Side-chain replacements in a minibinder against a phage minor tail protein

The target is a minor tail protein, or possibly one domain of it, from the Arquatrovirinae bacteriophages. The site of interest is a surface made mostly of loops, with a few residues contributed by strands.

Here is the target sequence: MGLNIWPPPVMNRPWILFTPEIYSTSDLNTPVASTPSATGCRYKYLDRTTVLALVDVTVNAAVTSVCCSLPVPAAHRQILSGTAALFGSSTPADQSGMAYMLSTQEHIVIAAYTQGYRNAASGNIFRYHVIYTVDAA

We start from an 83-residue minibinder with two helices: SIPRLRRELERLKEQISAVLDQIHVAHKQLSGEHAKAREQGSTPAIEAAIRRLQRRLQELMAEYAALEREYDRVLAELEEEEQ

Every structure and outcome here comes from prediction, not from measurement. Each mutant is made from, and compared with, the best design so far, which we call the working design. At the outset, the binder cannot be placed on the target with confidence.

1. L20Y, in helix 1, is predicted to impair binding. An aliphatic side chain becomes a larger ring with a hydroxyl, but neither version has a dependable position on the target, so contacts cannot explain the difference. We keep the starting design.

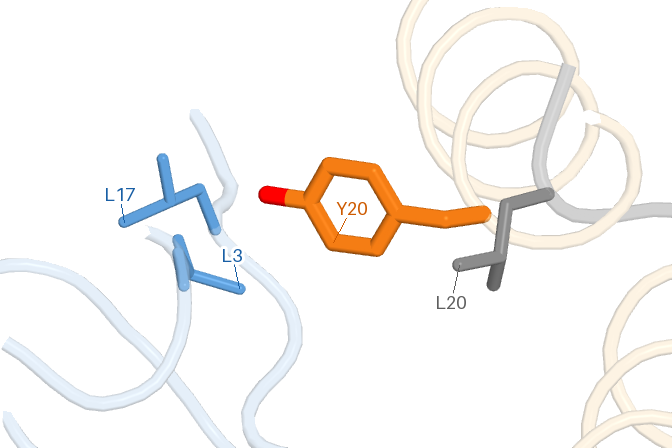
L20Y near target L3 and L17, with the old binder laid onto the new pose; the old side chain is gray, the new one orange and the target's residues blue. Throughout, dashed lines are the polar contacts of just the one model drawn; the discussion ignores those that don't recur across predictions.

2. With K13R+R38K+L57M, computed binding goes down. The two helix 1 replacements preserve positive charge, and the one in helix 2 stays hydrophobic. The binder's placement is still uncertain, leaving the loss unexplained, and none of the three is kept.

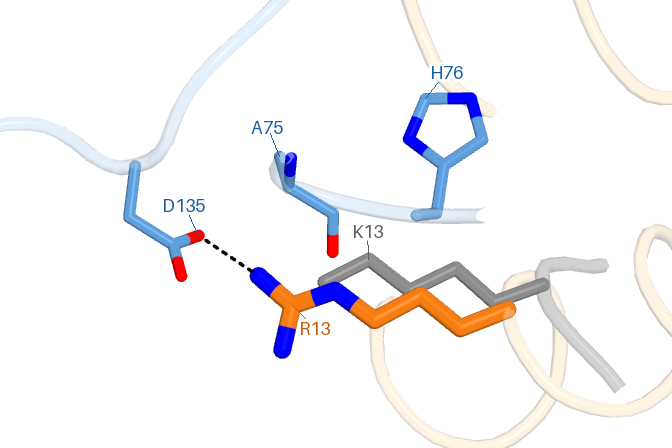
K13R, shown with target A75, H76 and D135.

3. E68Q, in helix 2, is predicted to improve binding. Where the glutamate version has no reliable placement, the binder now settles on the site, and its Q68 hydrogen bonds to target H76. Glutamine keeps the reach of glutamate while dropping the charge and adding a hydrogen bond donor, so a neutral amide seems to suit this spot. This becomes the working design.

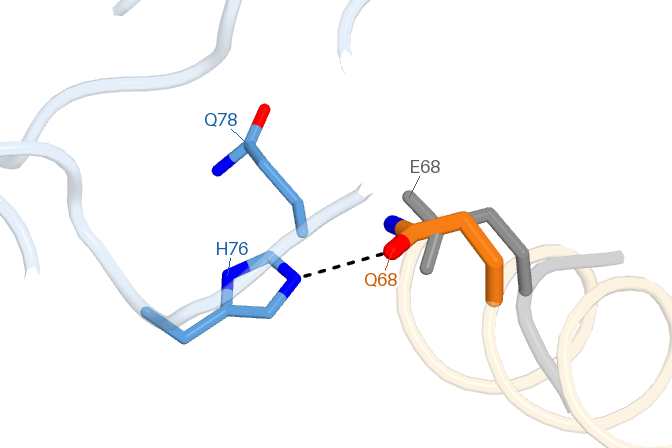
E68Q, shown with target H76 and Q78.

4. S17Q+H24F+Q54A is predicted to weaken binding greatly. In the working design, binder S17 makes a backbone hydrogen bond with target R77, and binder Q54 only grazes target Y113 and T114. Binder H24 rests against target L102 and Y117 and hydrogen bonds to the latter. The mutant has no clear docking position. Phenylalanine cannot make histidine's hydrogen bond, which may contribute, but the replacements are not tested separately. We discard them.

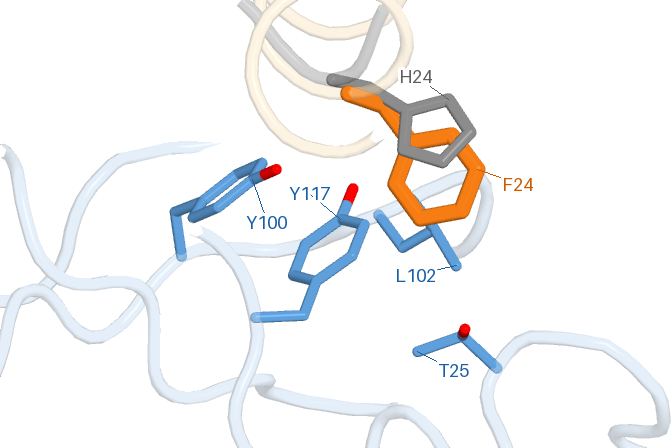
H24F among target T25, Y100, L102 and Y117, with the mutant laid onto the earlier design's pose.

5. With I23R+L57I+L75V, the modelled interaction gets much weaker. Binder I23 normally lies against target Y100 and binder L57 against target Y113, while binder L75 has no consistent partner. After the change, the placement is unreliable. A charge at one hydrophobic contact, or altered branching at the other, could be responsible. The working design stands.

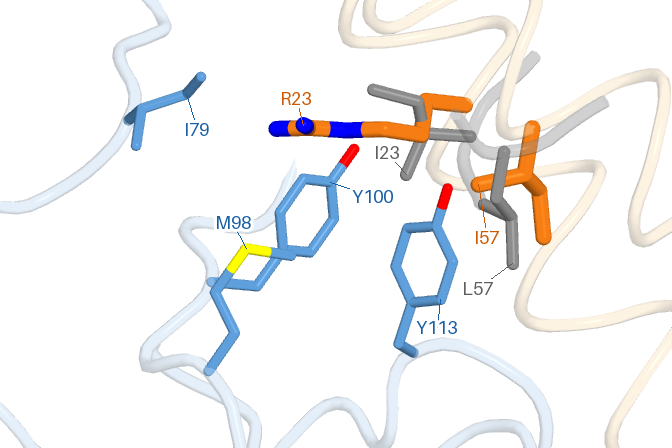
I23R and L57I, shown with target I79, M98, Y100 and Y113.

6. For L20F+H27V+S31Q, all in helix 1, computed binding goes down sharply. Beforehand, binder L20 nestles against target R77, Q78 and I79. Binder H27 hydrogen bonds to target Y100 and also touches A111, G116 and Y117, and binder S31 hydrogen bonds to the backbone of target Y117. The mutant loses its defined position, perhaps because two contacting side chains grow while a third loses its ring. We keep none of this.

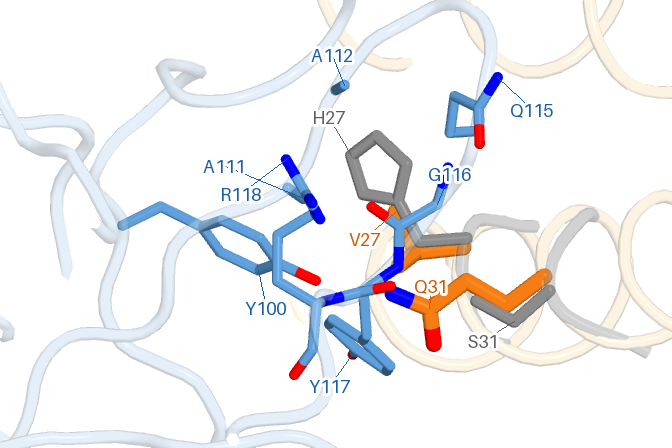
H27V and S31Q near target Y100, A111, G116 and Y117, with the mutant laid onto the earlier design's pose.

7. L30T+Y64L is predicted to weaken binding. In helix 1, threonine keeps leucine's contacts with target Q115 and G116. In helix 2, leucine still touches target I79, but gives up tyrosine's contact with target Q78 and its hydrogen bond to the I79 backbone. Binder M61 also loses touch with target M98. The contacts point toward the missing tyrosine, though L30T may share the blame. Both replacements are dropped.

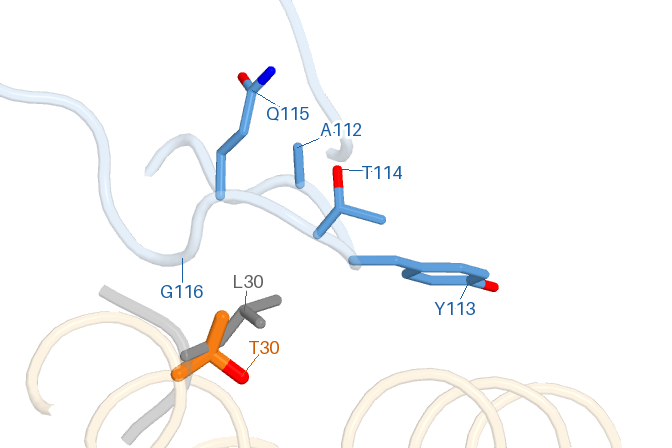
L30T beside the target loop from A112 to G116.

8. H27W is predicted to impair binding severely. Histidine fits among target Y100, A111, G116 and Y117, whereas with tryptophan the binder cannot be confidently docked. This single replacement accounts for the loss, and a likely reading is that the double ring is too large for the space. Histidine stays.

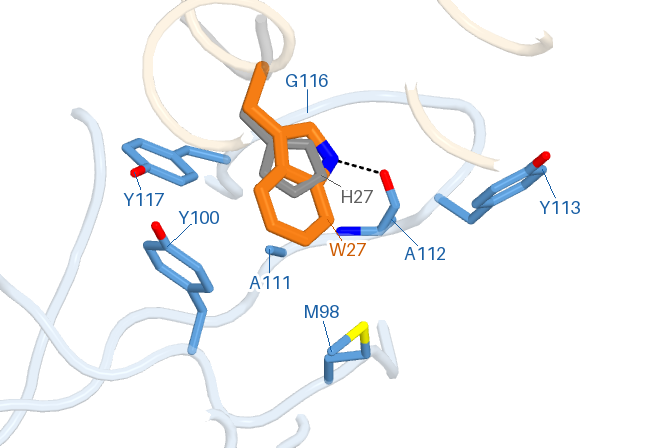
H27W, shown with target M98, Y100, A111, G116 and Y117.

9. With Q68W, the modelled interaction gets far weaker. The glutamine that hydrogen bonds to target H76 is gone, and so is any trustworthy placement. Tryptophan is neutral too, so removing glutamate's charge is apparently not enough: size and hydrogen bond geometry probably matter as well. We retain glutamine.

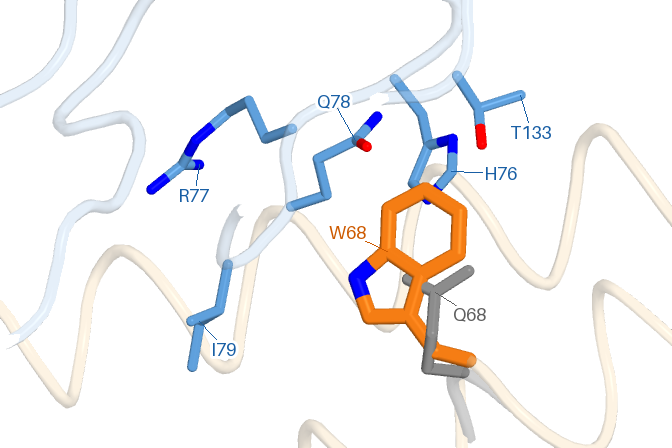
Q68W near target H76, R77, Q78 and I79, with the mutant laid onto the earlier design's pose.

10. S17D+H27F+Q54R is predicted to strengthen binding. At binder position 17, a backbone hydrogen bond with target R77 gives way to a salt bridge with it. Binder F27 loses histidine's hydrogen bond and contact with target Y100, keeps A111, G116 and Y117, and adds A112 and Y113. Binder R54, like the glutamine, only brushes target Y113 and T114. The charge pair and the more hydrophobic ring are both plausible contributors, but neither is isolated. All three replacements enter the working design.

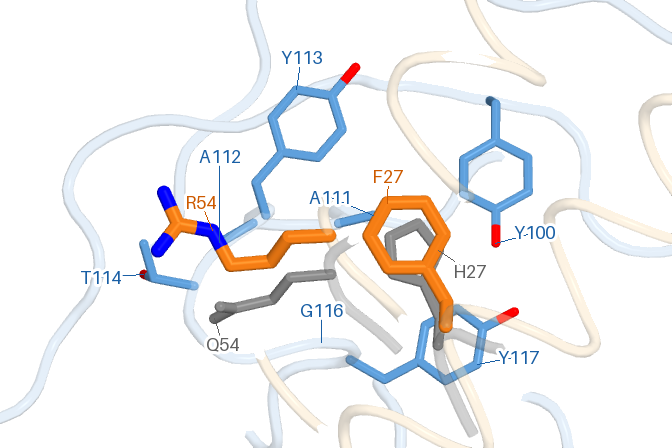
H27F and Q54R, shown with target Y100, A111, A112, Y113, T114 and Y117.

11. With H34F, in helix 1, computed binding goes up. Phenylalanine lies against target T114 and Q115 as histidine does, but without the hydrogen bond to the T114 backbone. Elsewhere, binder R54 now leans on target Y113, while binder F27 loses contact with target G116. Covering this part of the loop with a nonpolar ring seems to be worth more than the hydrogen bond. We carry H34F forward.

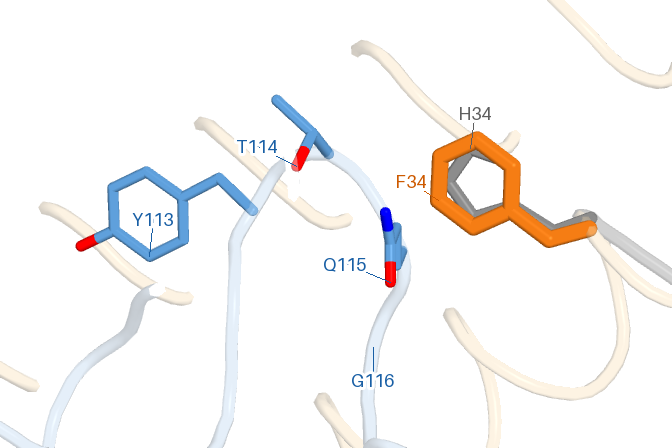
H34F beside target Y113, T114, Q115 and G116.

12. M61L, in helix 2, leaves computed binding about the same. Methionine touches target I79 and M98, and leucine touches target M98 and Y113. This looks like an even trade of hydrophobic contacts, and the working design keeps methionine.

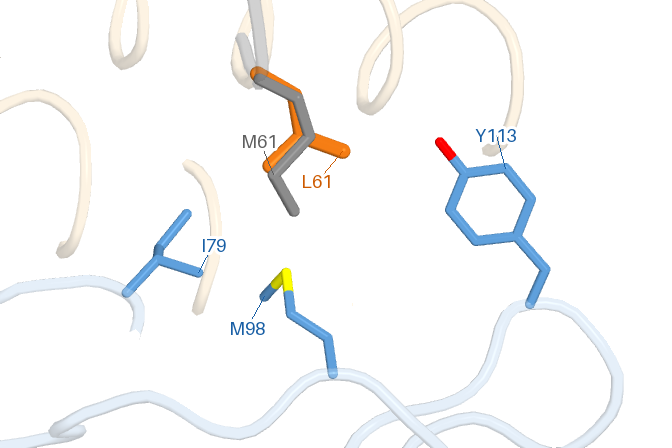
M61L, shown with target I79, M98 and Y113.

13. S31A+M61L is predicted to improve binding greatly. Binder position 31 exchanges its hydrogen bond to the backbone of target Y117 for close contact with target G116. Binder L61 holds on to target M98 but not I79. The changes spread along helix 1: D17 adds packing against target R77, H24 moves its hydrogen bond from target Y117 to Y100 and rests against that ring, and I23 leaves target Y100. Since M61L alone makes little difference, S31A appears to drive the gain, by itself or together with the leucine. Small, helix-friendly alanine may let the helix sit more snugly against the glycine. Both replacements are adopted.

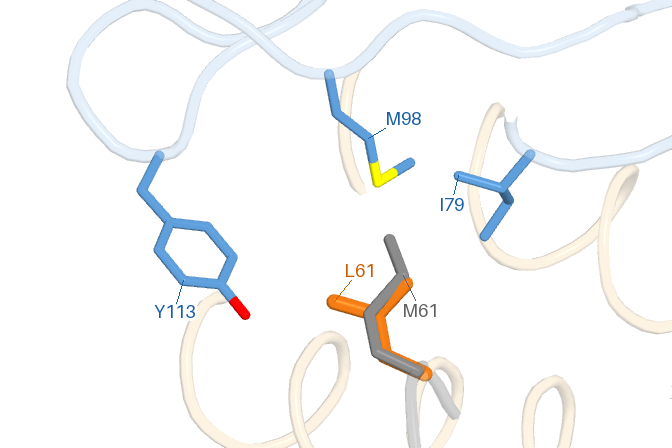
M61L, with target I79, M98 and Y113 around it.

14. With D21W+H24V+Y64L, computed binding goes down steeply. The binder loses the salt bridge from D21 to target R77, the contacts of H24 with target Y100, L102 and Y117, and those of Y64 with target Q78 and I79. It docks differently, with W21 against target P8 and M11, V24 against target V10, and L64 against target L52. Removing three polar anchors together probably undermines the original arrangement, and the new hydrophobic contacts do not seem to compensate. The working design is unchanged.

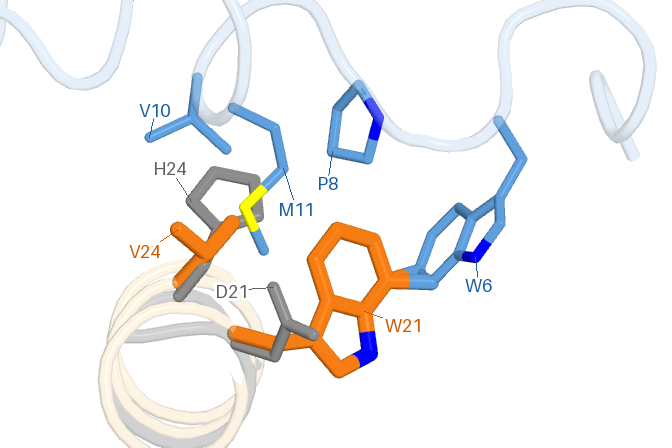
H24V and D21W near target W6, P8, V10 and M11, with the old binder laid onto the new pose.

15. H24Y+Q68H is predicted to weaken binding by a wide margin. It replaces the binder's hydrogen bond partners for target Y100 and H76, one on each helix, and no convincing placement remains. Both new side chains can form hydrogen bonds, but their different shapes may put the polar atoms out of position. We cannot tell which matters more, and we keep neither.

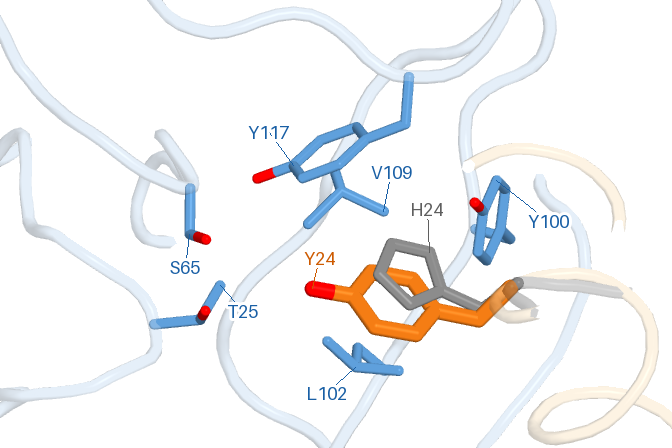
H24Y among target Y100, L102, V109 and Y117, with the mutant laid onto the earlier design's pose.

16. With F27I+A31Q, the modelled interaction gets much weaker. In the working design, binder F27 now touches target M98, Y100, A111, A112 and G116 and shares a backbone-to-backbone hydrogen bond with target Y117, while binder A31 sits against target G116. The mutant's position is uncertain. Isoleucine may fill the ring's space poorly, and glutamine may crowd the loop. Mutant 6 includes a similar pairing, but neither mutant separates the two effects. Both replacements are set aside.

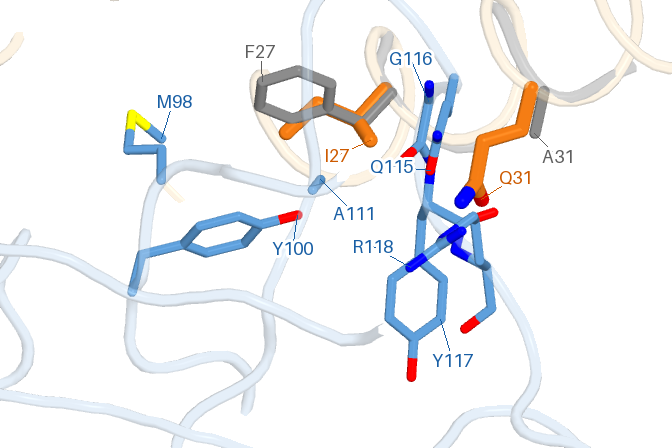
F27I and A31Q near target M98, Y100, A111, G116 and Y117, with the mutant laid onto the earlier design's pose.

The best design overall is mutant 13, which differs from the start by S17D+H27F+S31A+H34F+Q54R+M61L+E68Q. It is predicted to bind far better than the starting design, and its interface is modelled with confidence.

Its sequence is: SIPRLRRELERLKEQIDAVLDQIHVAFKQLAGEFAKAREQGSTPAIEAAIRRLRRRLQELLAEYAALQREYDRVLAELEEEEQ

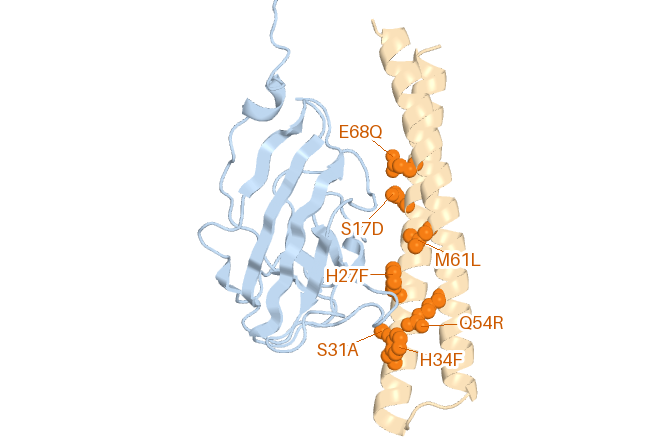
The whole final complex, with the target pale blue, the binder pale orange and the side chains that differ from the start as orange spheres.

So what does this target want from a binder? Along the target loop from H76 to I79, the predictions favor polar partners around a hydrophobic contact. The clearest case is glutamine at binder position 68, facing target H76. The favored design also offers aspartates at 17 and 21 to target R77, leucine at 20 to the loop, and tyrosine at 64 to the backbone of target I79, though support for these comes mostly from combined replacements.

Around target Y100 and the stretch from A111 to Y117, the predictions favor a binder with histidine at 24 for a hydrogen bond, phenylalanines at 27 and 34 for packing, and a small alanine at 31 opposite target G116. Binder leucines at 30, 57 and 61 supply hydrophobic contacts with target Y113 and M98.

The predictions argue against tryptophan at binder position 27 or 68, glutamate at 68 and tyrosine at 20. With less certainty, they also disfavor branched aliphatic side chains at 27, glutamine at 31, and replacing binder H24 or Y64. On this surface, they favor a close match of size and polarity over added bulk.